Researcher: A glutamate in a loop crowded with aspartates marks this site on the DUF6892 domain-containing protein. The binder is an antibody Fv.

Target: MFRDFNFKLLVIDKLMYQDKVIQPRFRIADVLHAKGATGDLWKYLYEQDLLYTVLEEARQYFTDLEITPDQLAAVDELTTDGGLEIYHQCSPFWDGEDDLFDVTSLDDLALLPNLRVIHGGDEAMMAAPGAEDILKARGIAVG

Starting Fv: VH: QVQLVQSGAEVKKPGASVKVSCKAFGYTDTSLRLHWVRQAPGQGLEWVGWIRPKTGATNYAQKFQGRVTMTRDTSISTAYMELSRLRSDDTAVYYCARRSDIVRGAKIWGQGTMVTVSS VL: DIQMTQSPSSVSASVGDRVTIACRASESIREFLNWYQQRPGKAPQLLIYAASNLLSGVPSRFSGSGSGTDFTLTINSLQPEDFATYYCQQTFRLRWTFGGGTKLEIK

A model of the two together, with the target as the first chain:
């Protein structure tokens, strides 16, 4: 069971959008279209003060998504960047500049026994206290 | 409403270091990254790196790894960029920049700090 | 890092002309593309964000289009104040990269 929603999002990005192990993939655009959001999506979200939030449809879906132990064991790398597909699905116009998707606890590393590498500028995980030391102690390369 | 004000022009010799400051006025969201961008005379814009004022976390362009250090002092709403082992091709205007509260892209720029490296 | 290729490097044009500037990314950046105007001696000023959204106060003669790898900035009916240098920028990665710039000069 994940303790940090934003940590879970990085795992989902790997499994659903990068490796395509979890199918079918969630598409926020389809959900919003089904609810009648058919015009300029930026304007629609801006007018509702939702531009830089996790949309509730995505929050609910990813919160409820079950990931099996075998799937978790398959995660040997994670990527963090402002352009991740998972972030687009949660907040279509999020640009990576604020702390919306910061991981503030690394307790969930215990769920990923085979994680060895975190790619990119892994600042999202560096928001957790002592992140650099915790990752080094677990033998996880950051690069 | 947010305004970024940078320290004044610097003249340095090769091998020296320079430290440029960027002070924020008005409402500031310290969770937003502050970026540093430079521009050599007659040249284009070149990203140097970013710092998160809230946490102090940084990310530097490969070209500057090992020579640049970005820091901040949140008590005075000020970020710093220090560039060491200066060369003549580090001569440039150095800008700090960030997003506004609502709009993607760097809407808010400091006025720029000219750093001249000459022997 | 993502390379941004901007063309042309300069344009000579007259007031009233239509000008188009191209920007190409080395990989898909979806709509994470911004356009800036820079006058001599000034900091860059944001014109367009997310490929096509005009910043409040930017004249409607400016427009942006594109997604993925190919983007354009168009200035319809060029005005004297539009003579400046224009840059595209990707923010798909937090490691920003800029196009090489296009200098727009009065003929």
């Amino acid at each position: 069971m994940f303790r940090d929603f934003n940590f879970k999002l990085l795992v989902i990005d790997k499994l659903m959008y990068q490796d395509k192990v979890i199918q079918p993939r969630f598409r926020i655009a389809d959900v919003l279209h089904a609810k009648g959001a058919t015009g300029d999506l930026w304007k629609y979200l801006y007018e509702q003060d939702l531009l830089y939030t996790v949309l509730e449809e995505a929050r609910q879906y990813f919160t409820d998504l079950e990931i099996t132990p075998d799937q978790l064991a398959a995660v040997d790398e994670l990527t963090t960047d402002g352009g991740l597909e998972i972030y687009h699905q949660c907040s279509p116009f999020w640009d990576g500049e604020d702390d919306l998707f910061d991981v503030t606890s690394l307790d969930d590393l215990a769920l990923l026994p085979n994680l060895r590498v975190i790619h990119g500028g892994d600042e999202a995980m560096m928001a957790a206290p002592g992140a650099e030391d915790i990752l080094k102690a677990r033998g996880i390369a950051v690069g | 409403q947010v305004q970024l004000v940078q320290s004044g022009a610097e003249v340095k010799k090769p091998g020296a270091s320079v430290k440029v400051s960027c002070k924020a006025f008005g409402y500031t969201d310290t969770s937003l990254r502050l970026h540093w961008v430079r521009q050599a005379p007659g040249q284009g814009l070149e990203w140097v790196g970013w710092i998160r004022p809230k946490t102090g976390a940084t990310n530097y362009a490969q070209k500057f790894q090992g020579r640049v250090t970005m820091t901040r002092d949140t008590s005075i709403s000020t970020a710093y960029m220090e560039l060491s082992r200066l060369r003549s091709d580090d001569t440039a205007v150095y800008y700090c920049a960030r997003r506004s509260d609502i709009v993607r892209g760097a809407k808010i720029w400091g006025q720029g700090t000219m750093v001249t490296v000459s022997s | 890092d993502i390379q941004m290729t901007q063309s042309p490097s300069s344009v000579s044009a007259s007031v009233g002309d239509r000008v188009t500037i191209a920007c190409r990314a080395s990989e898909s950046i979806r709509e994470f593309l911004n356009w800036y105007q820079q006058r001599p001696g000034k900091a860059p000023q944001l014109l367009i964000y997310a490929a096509s959204n005009l910043l409040s106060g930017v004249p409607s003669r400016f427009s942006g289009s594109g997604s993925g790898t190919d983007f354009t900035l168009t200035i319809n009916s060029l005005q004297p104040e539009d003579f400046a240098t224009y840059y595209c920028q990707q923010t798909f990665r937090l490691r920003w990269t800029f196009g090489g710039g296009t200098k727009l000069e009065i003929k």

How do they meet?

Modeller: Every structure and binding outcome here is computed rather than measured. HC and LC mark the binder's heavy and light chains, each numbered sequentially; unprefixed residues are the target's. That glutamate, E97, hydrogen-bonds with HC H35 and LC W96, while basic side chains pair with the surrounding acids.

Researcher: What does R to K at position 33 do, in HC CDR1?

Modeller: The modelled interaction gets stronger, and this variant becomes the incumbent. Lysine keeps the hydrogen bond to the G96 backbone and the main-chain bond with E97, but trades arginine's side-chain bond to E97 for packing. HC R52 now reaches the E97 backbone, so the smaller group may make room for it.

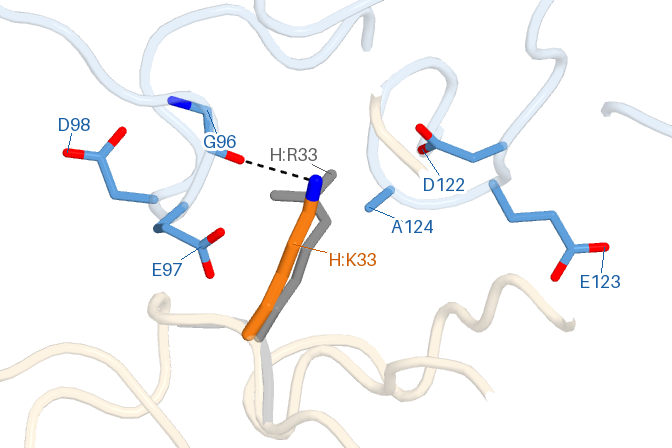
HC R to K at position 33 near G96, E97 and D98, with the old side chain gray, the new orange and target residues blue. Here and below, any dashes link polar atoms that lie close in one sampled model; the text goes by what most predictions agree on, which may be fewer bonds.

Researcher: And D to T at position 101 in HC CDR3, with R to I at position 30 in LC CDR1?

Modeller: The pair is predicted to be severely damaging. LC I30 loses arginine's salt bridge to E85, while HC position 101 only grazes Y52 either way. Neither edit can be blamed alone.

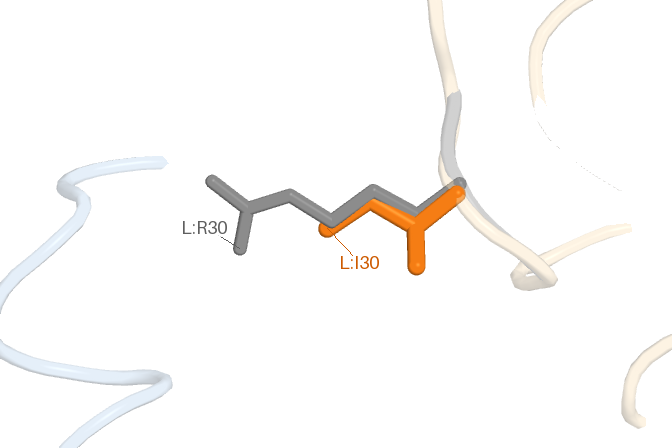
LC R to I at position 30, with the old binder overlaid on the new pose and no target residue near enough to draw.

Researcher: What about S to T at position 31 in HC CDR1?

Modeller: It is predicted to be tolerated, without advantage, so serine stays. Threonine rests against D99, which serine merely brushes, and HC N59 gains a hydrogen bond to D122, apparently to little effect.

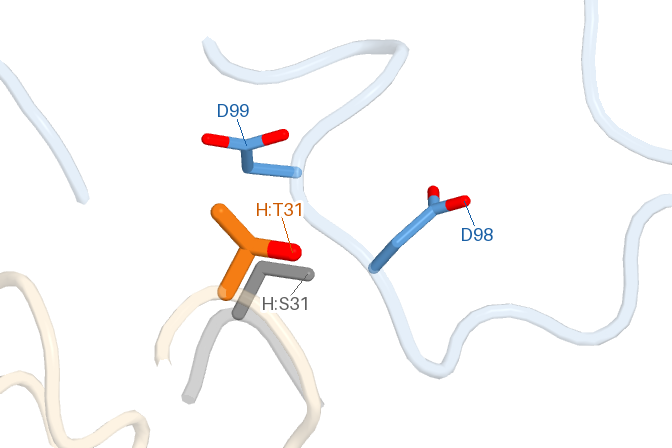
HC S to T at position 31, beside D98 and D99.

Researcher: Suppose HC takes L to N at position 32 and, in CDR2, R to G at position 52?

Modeller: That is expected to hurt. Asparagine largely gives up leucine's packing against E97 and D98. Glycine loses arginine's D102 salt bridge, D99 packing and bonds to the E97 and D98 backbone. New contacts elsewhere, including HC R99 with D98, seem insufficient compensation.

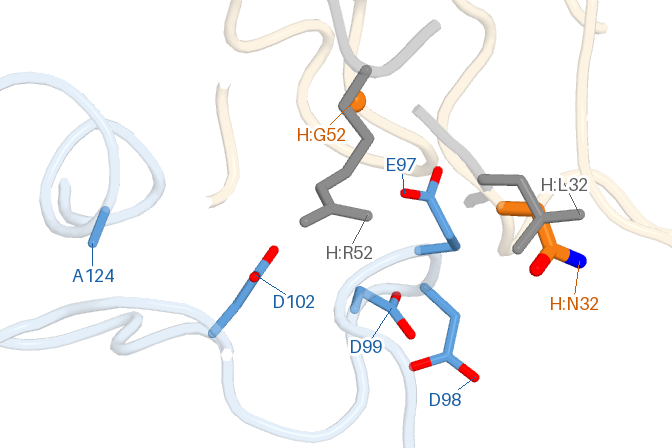
HC R to G at position 52 and L to N at position 32, with E97, D98, D99 and D102.

Researcher: How about HC S to Y at position 31 with LC R to L at position 30?

Modeller: The calculation strongly disfavors it. Tyrosine adds packing against D98 and D99, but leucine cannot pair with E85, HC R52 loses its E97 backbone bond, and HC I102 leaves W42. The bulky ring may disturb the fit, though its effect is not isolated.

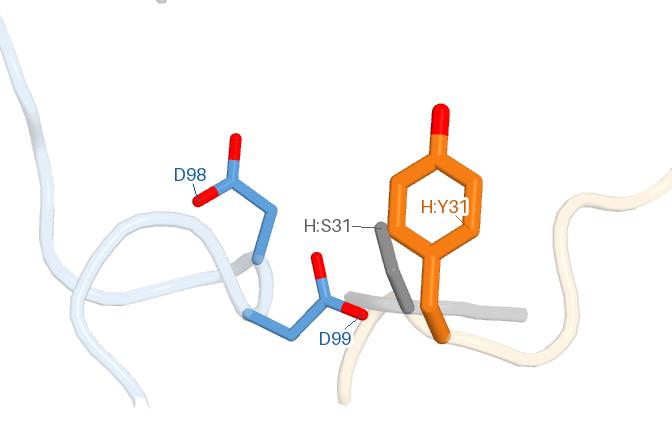
HC S to Y at position 31, beside D98 and D99.

Researcher: And HC R to E at position 52, plus F to V at position 92 in LC CDR3?

Modeller: The modelled interaction gets much weaker. No reliable pose emerges, so the new contacts are unknown. Glutamate plausibly repels D102, arginine's former partner, and valine removes a ring that lies against G83.

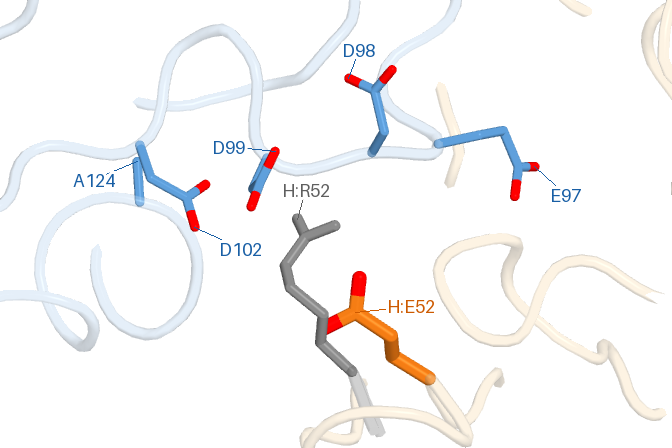
HC R to E at position 52, with E97, D98, D99 and D102.

Researcher: What happens with I to V at position 102 in HC CDR3?

Modeller: Predicted binding is about unchanged, and the incumbent keeps isoleucine. Valine retains the Y46 packing and backbone hydrogen bond to Y52 but loses W42, suggesting that this extra reach matters little.

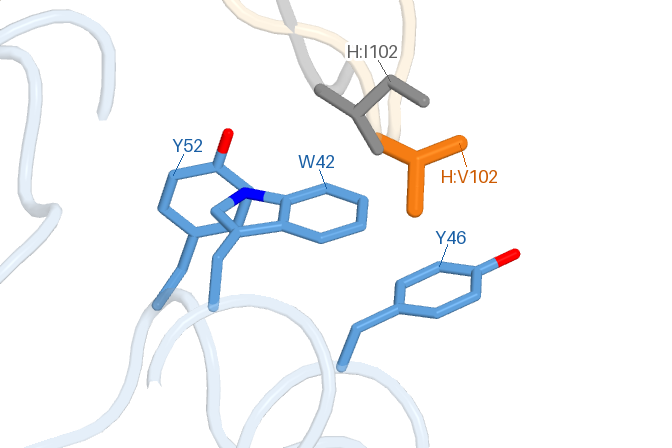
HC I to V at position 102, among W42, Y46 and Y52.

Researcher: What of R to P at position 104 in HC CDR3, with LC R to I at position 30?

Modeller: Together they are predicted to be advantageous, and both carry forward. Proline packs against W42, whereas arginine lies against D95. The E85 salt bridge goes, as does the main-chain bond between LC F92 and G83, so contacts hardly explain the gain. Proline may stiffen its loop in a useful shape.

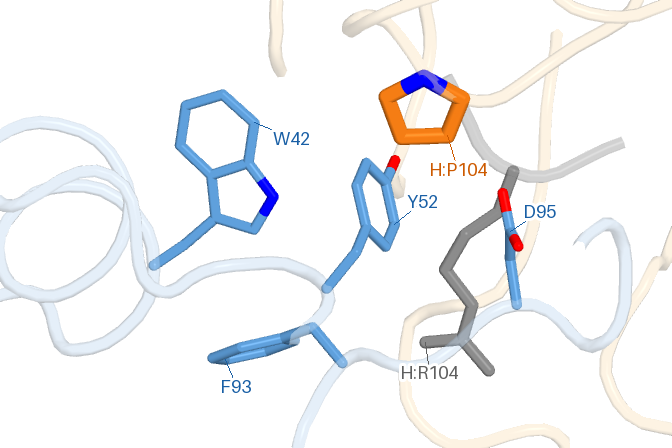
HC R to P at position 104, with W42, Y52, F93 and D95.

Researcher: And HC I to H at position 102, with F to V at position 32 in LC CDR1?

Modeller: This variant is disfavored by the calculation. Histidine loses the Y46 packing and Y52 hydrogen bond; valine abandons phenylalanine's contacts with H88 and F93 and only skims D95. Poorer packing on either aromatic patch could be responsible.

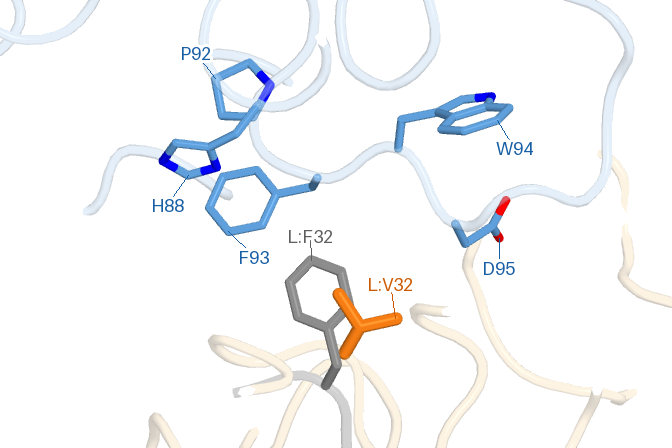
LC F to V at position 32, near H88, F93 and D95.

Researcher: How does HC R to K at position 52 fare?

Modeller: It is predicted to be tolerated but no better, so arginine remains. Lysine keeps the D102 salt bridge without the backbone bonds or D99 packing, while LC F92 regains G83. Positive charge may be the main requirement here.

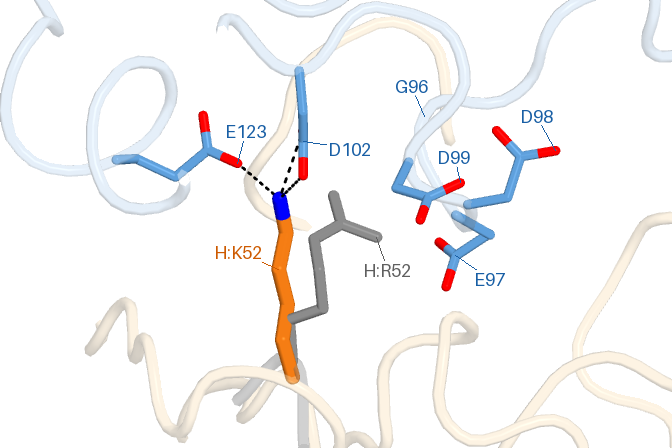
HC R to K at position 52, with E97, D98, D99 and D102.

Researcher: What about HC S to T at position 31 with LC I to K at position 30?

Modeller: The combination is expected to help and becomes the incumbent. Where isoleucine has no lasting contact, lysine forms a salt bridge with E85 and a hydrogen bond to H88. Threonine, like the serine it replaces, touches D99. Since that edit alone is neutral in an earlier background, lysine is the likelier contributor.

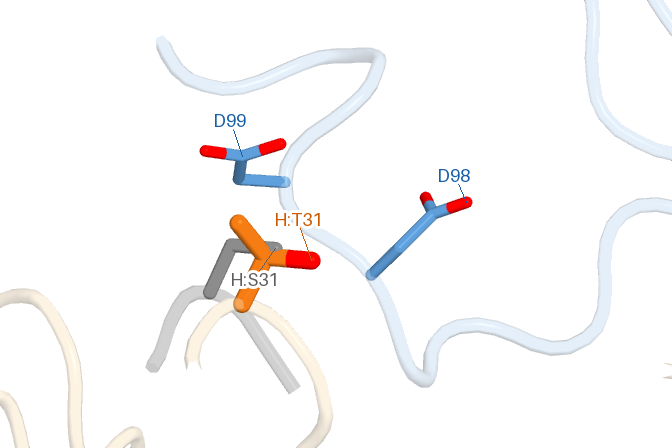
HC S to T at position 31, alongside D98 and D99.

Researcher: And R to N at position 93 in LC CDR3?

Modeller: The modelled interaction holds about level, and the incumbent stands. Asparagine loses the packing and salt bridge with D81, and LC K30 loses its H88 bond. New packing of LC L94 against W94 may offset this.

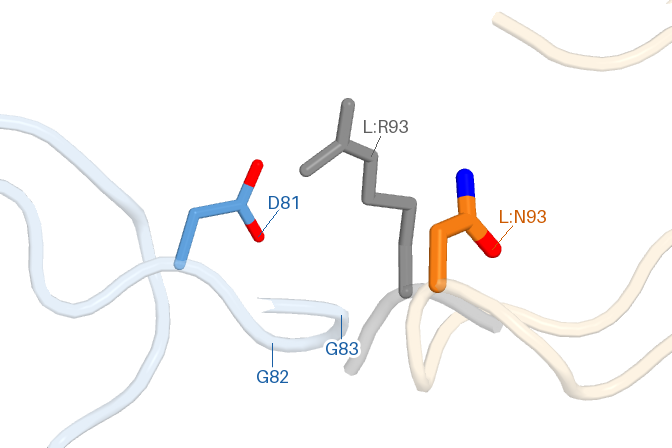
LC R to N at position 93, near D81, G82 and G83.

Researcher: What does T to E at position 58 in HC CDR2 do?

Modeller: It is predicted to be neutral and is not kept. Threonine scarcely reaches E123 and glutamate finds no stable partner, consistent with a peripheral position.

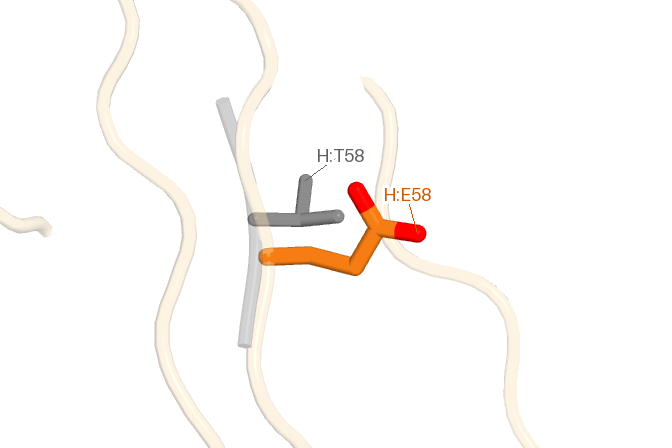
HC T to E at position 58, with no target residue near enough to draw.

Researcher: And V to N at position 103 in HC CDR3, with LC F to E at position 92?

Modeller: The modelled interaction gets weaker. HC position 103 only brushes Y52 either way, but neighboring HC I102 loses its hold on Y46 and Y52. LC E92 gives up phenylalanine's packing against G83 and H88 and its G83 main-chain bond. Added negative charge or a shifted HC loop could explain the decline.

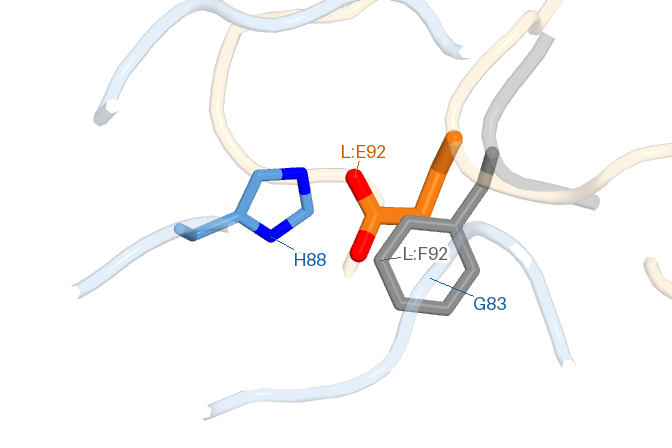
LC F to E at position 92, beside G83 and H88.

Researcher: Which variant ranks highest overall?

Modeller: The one carrying HC T31, HC K33, HC P104 and LC K30. The calculation favors it by a wide margin over the start, and its interface is confidently predicted.

Its sequence: VH: QVQLVQSGAEVKKPGASVKVSCKAFGYTDTTLKLHWVRQAPGQGLEWVGWIRPKTGATNYAQKFQGRVTMTRDTSISTAYMELSRLRSDDTAVYYCARRSDIVPGAKIWGQGTMVTVSS VL: DIQMTQSPSSVSASVGDRVTIACRASESIKEFLNWYQQRPGKAPQLLIYAASNLLSGVPSRFSGSGSGTDFTLTINSLQPEDFATYYCQQTFRLRWTFGGGTKLEIK

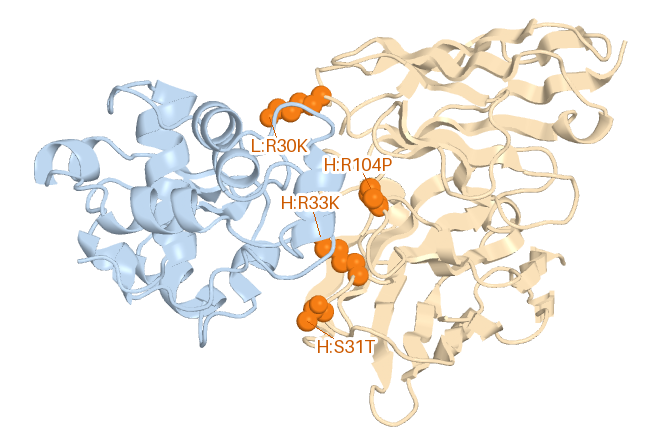
The whole complex, with the target pale blue, the binder pale orange and side chains differing from the start as orange spheres.

Researcher: So what does this target want from a binder?

Modeller: The predictions favor positive side chains around its acidic patches: lysine at HC position 33 by G96 and E97, arginine or lysine at HC position 52 for D102, and probably lysine at LC position 30 for E85. The best model also uses HC H35 and LC W96 to hydrogen-bond E97, HC K54 for D99 and HC R99 for D95, though no variant tests these.

For packing, they favor isoleucine or valine at HC position 102 against Y46 and, judging from paired edits, HC P104, HC L32, LC F32 and LC F92. The D81 salt bridge appears dispensable. Choices to avoid, each seen only in a pair, include glycine or glutamate at HC position 52, tyrosine at HC position 31, threonine at HC position 101, histidine at HC position 102, and removing either of those LC phenylalanines.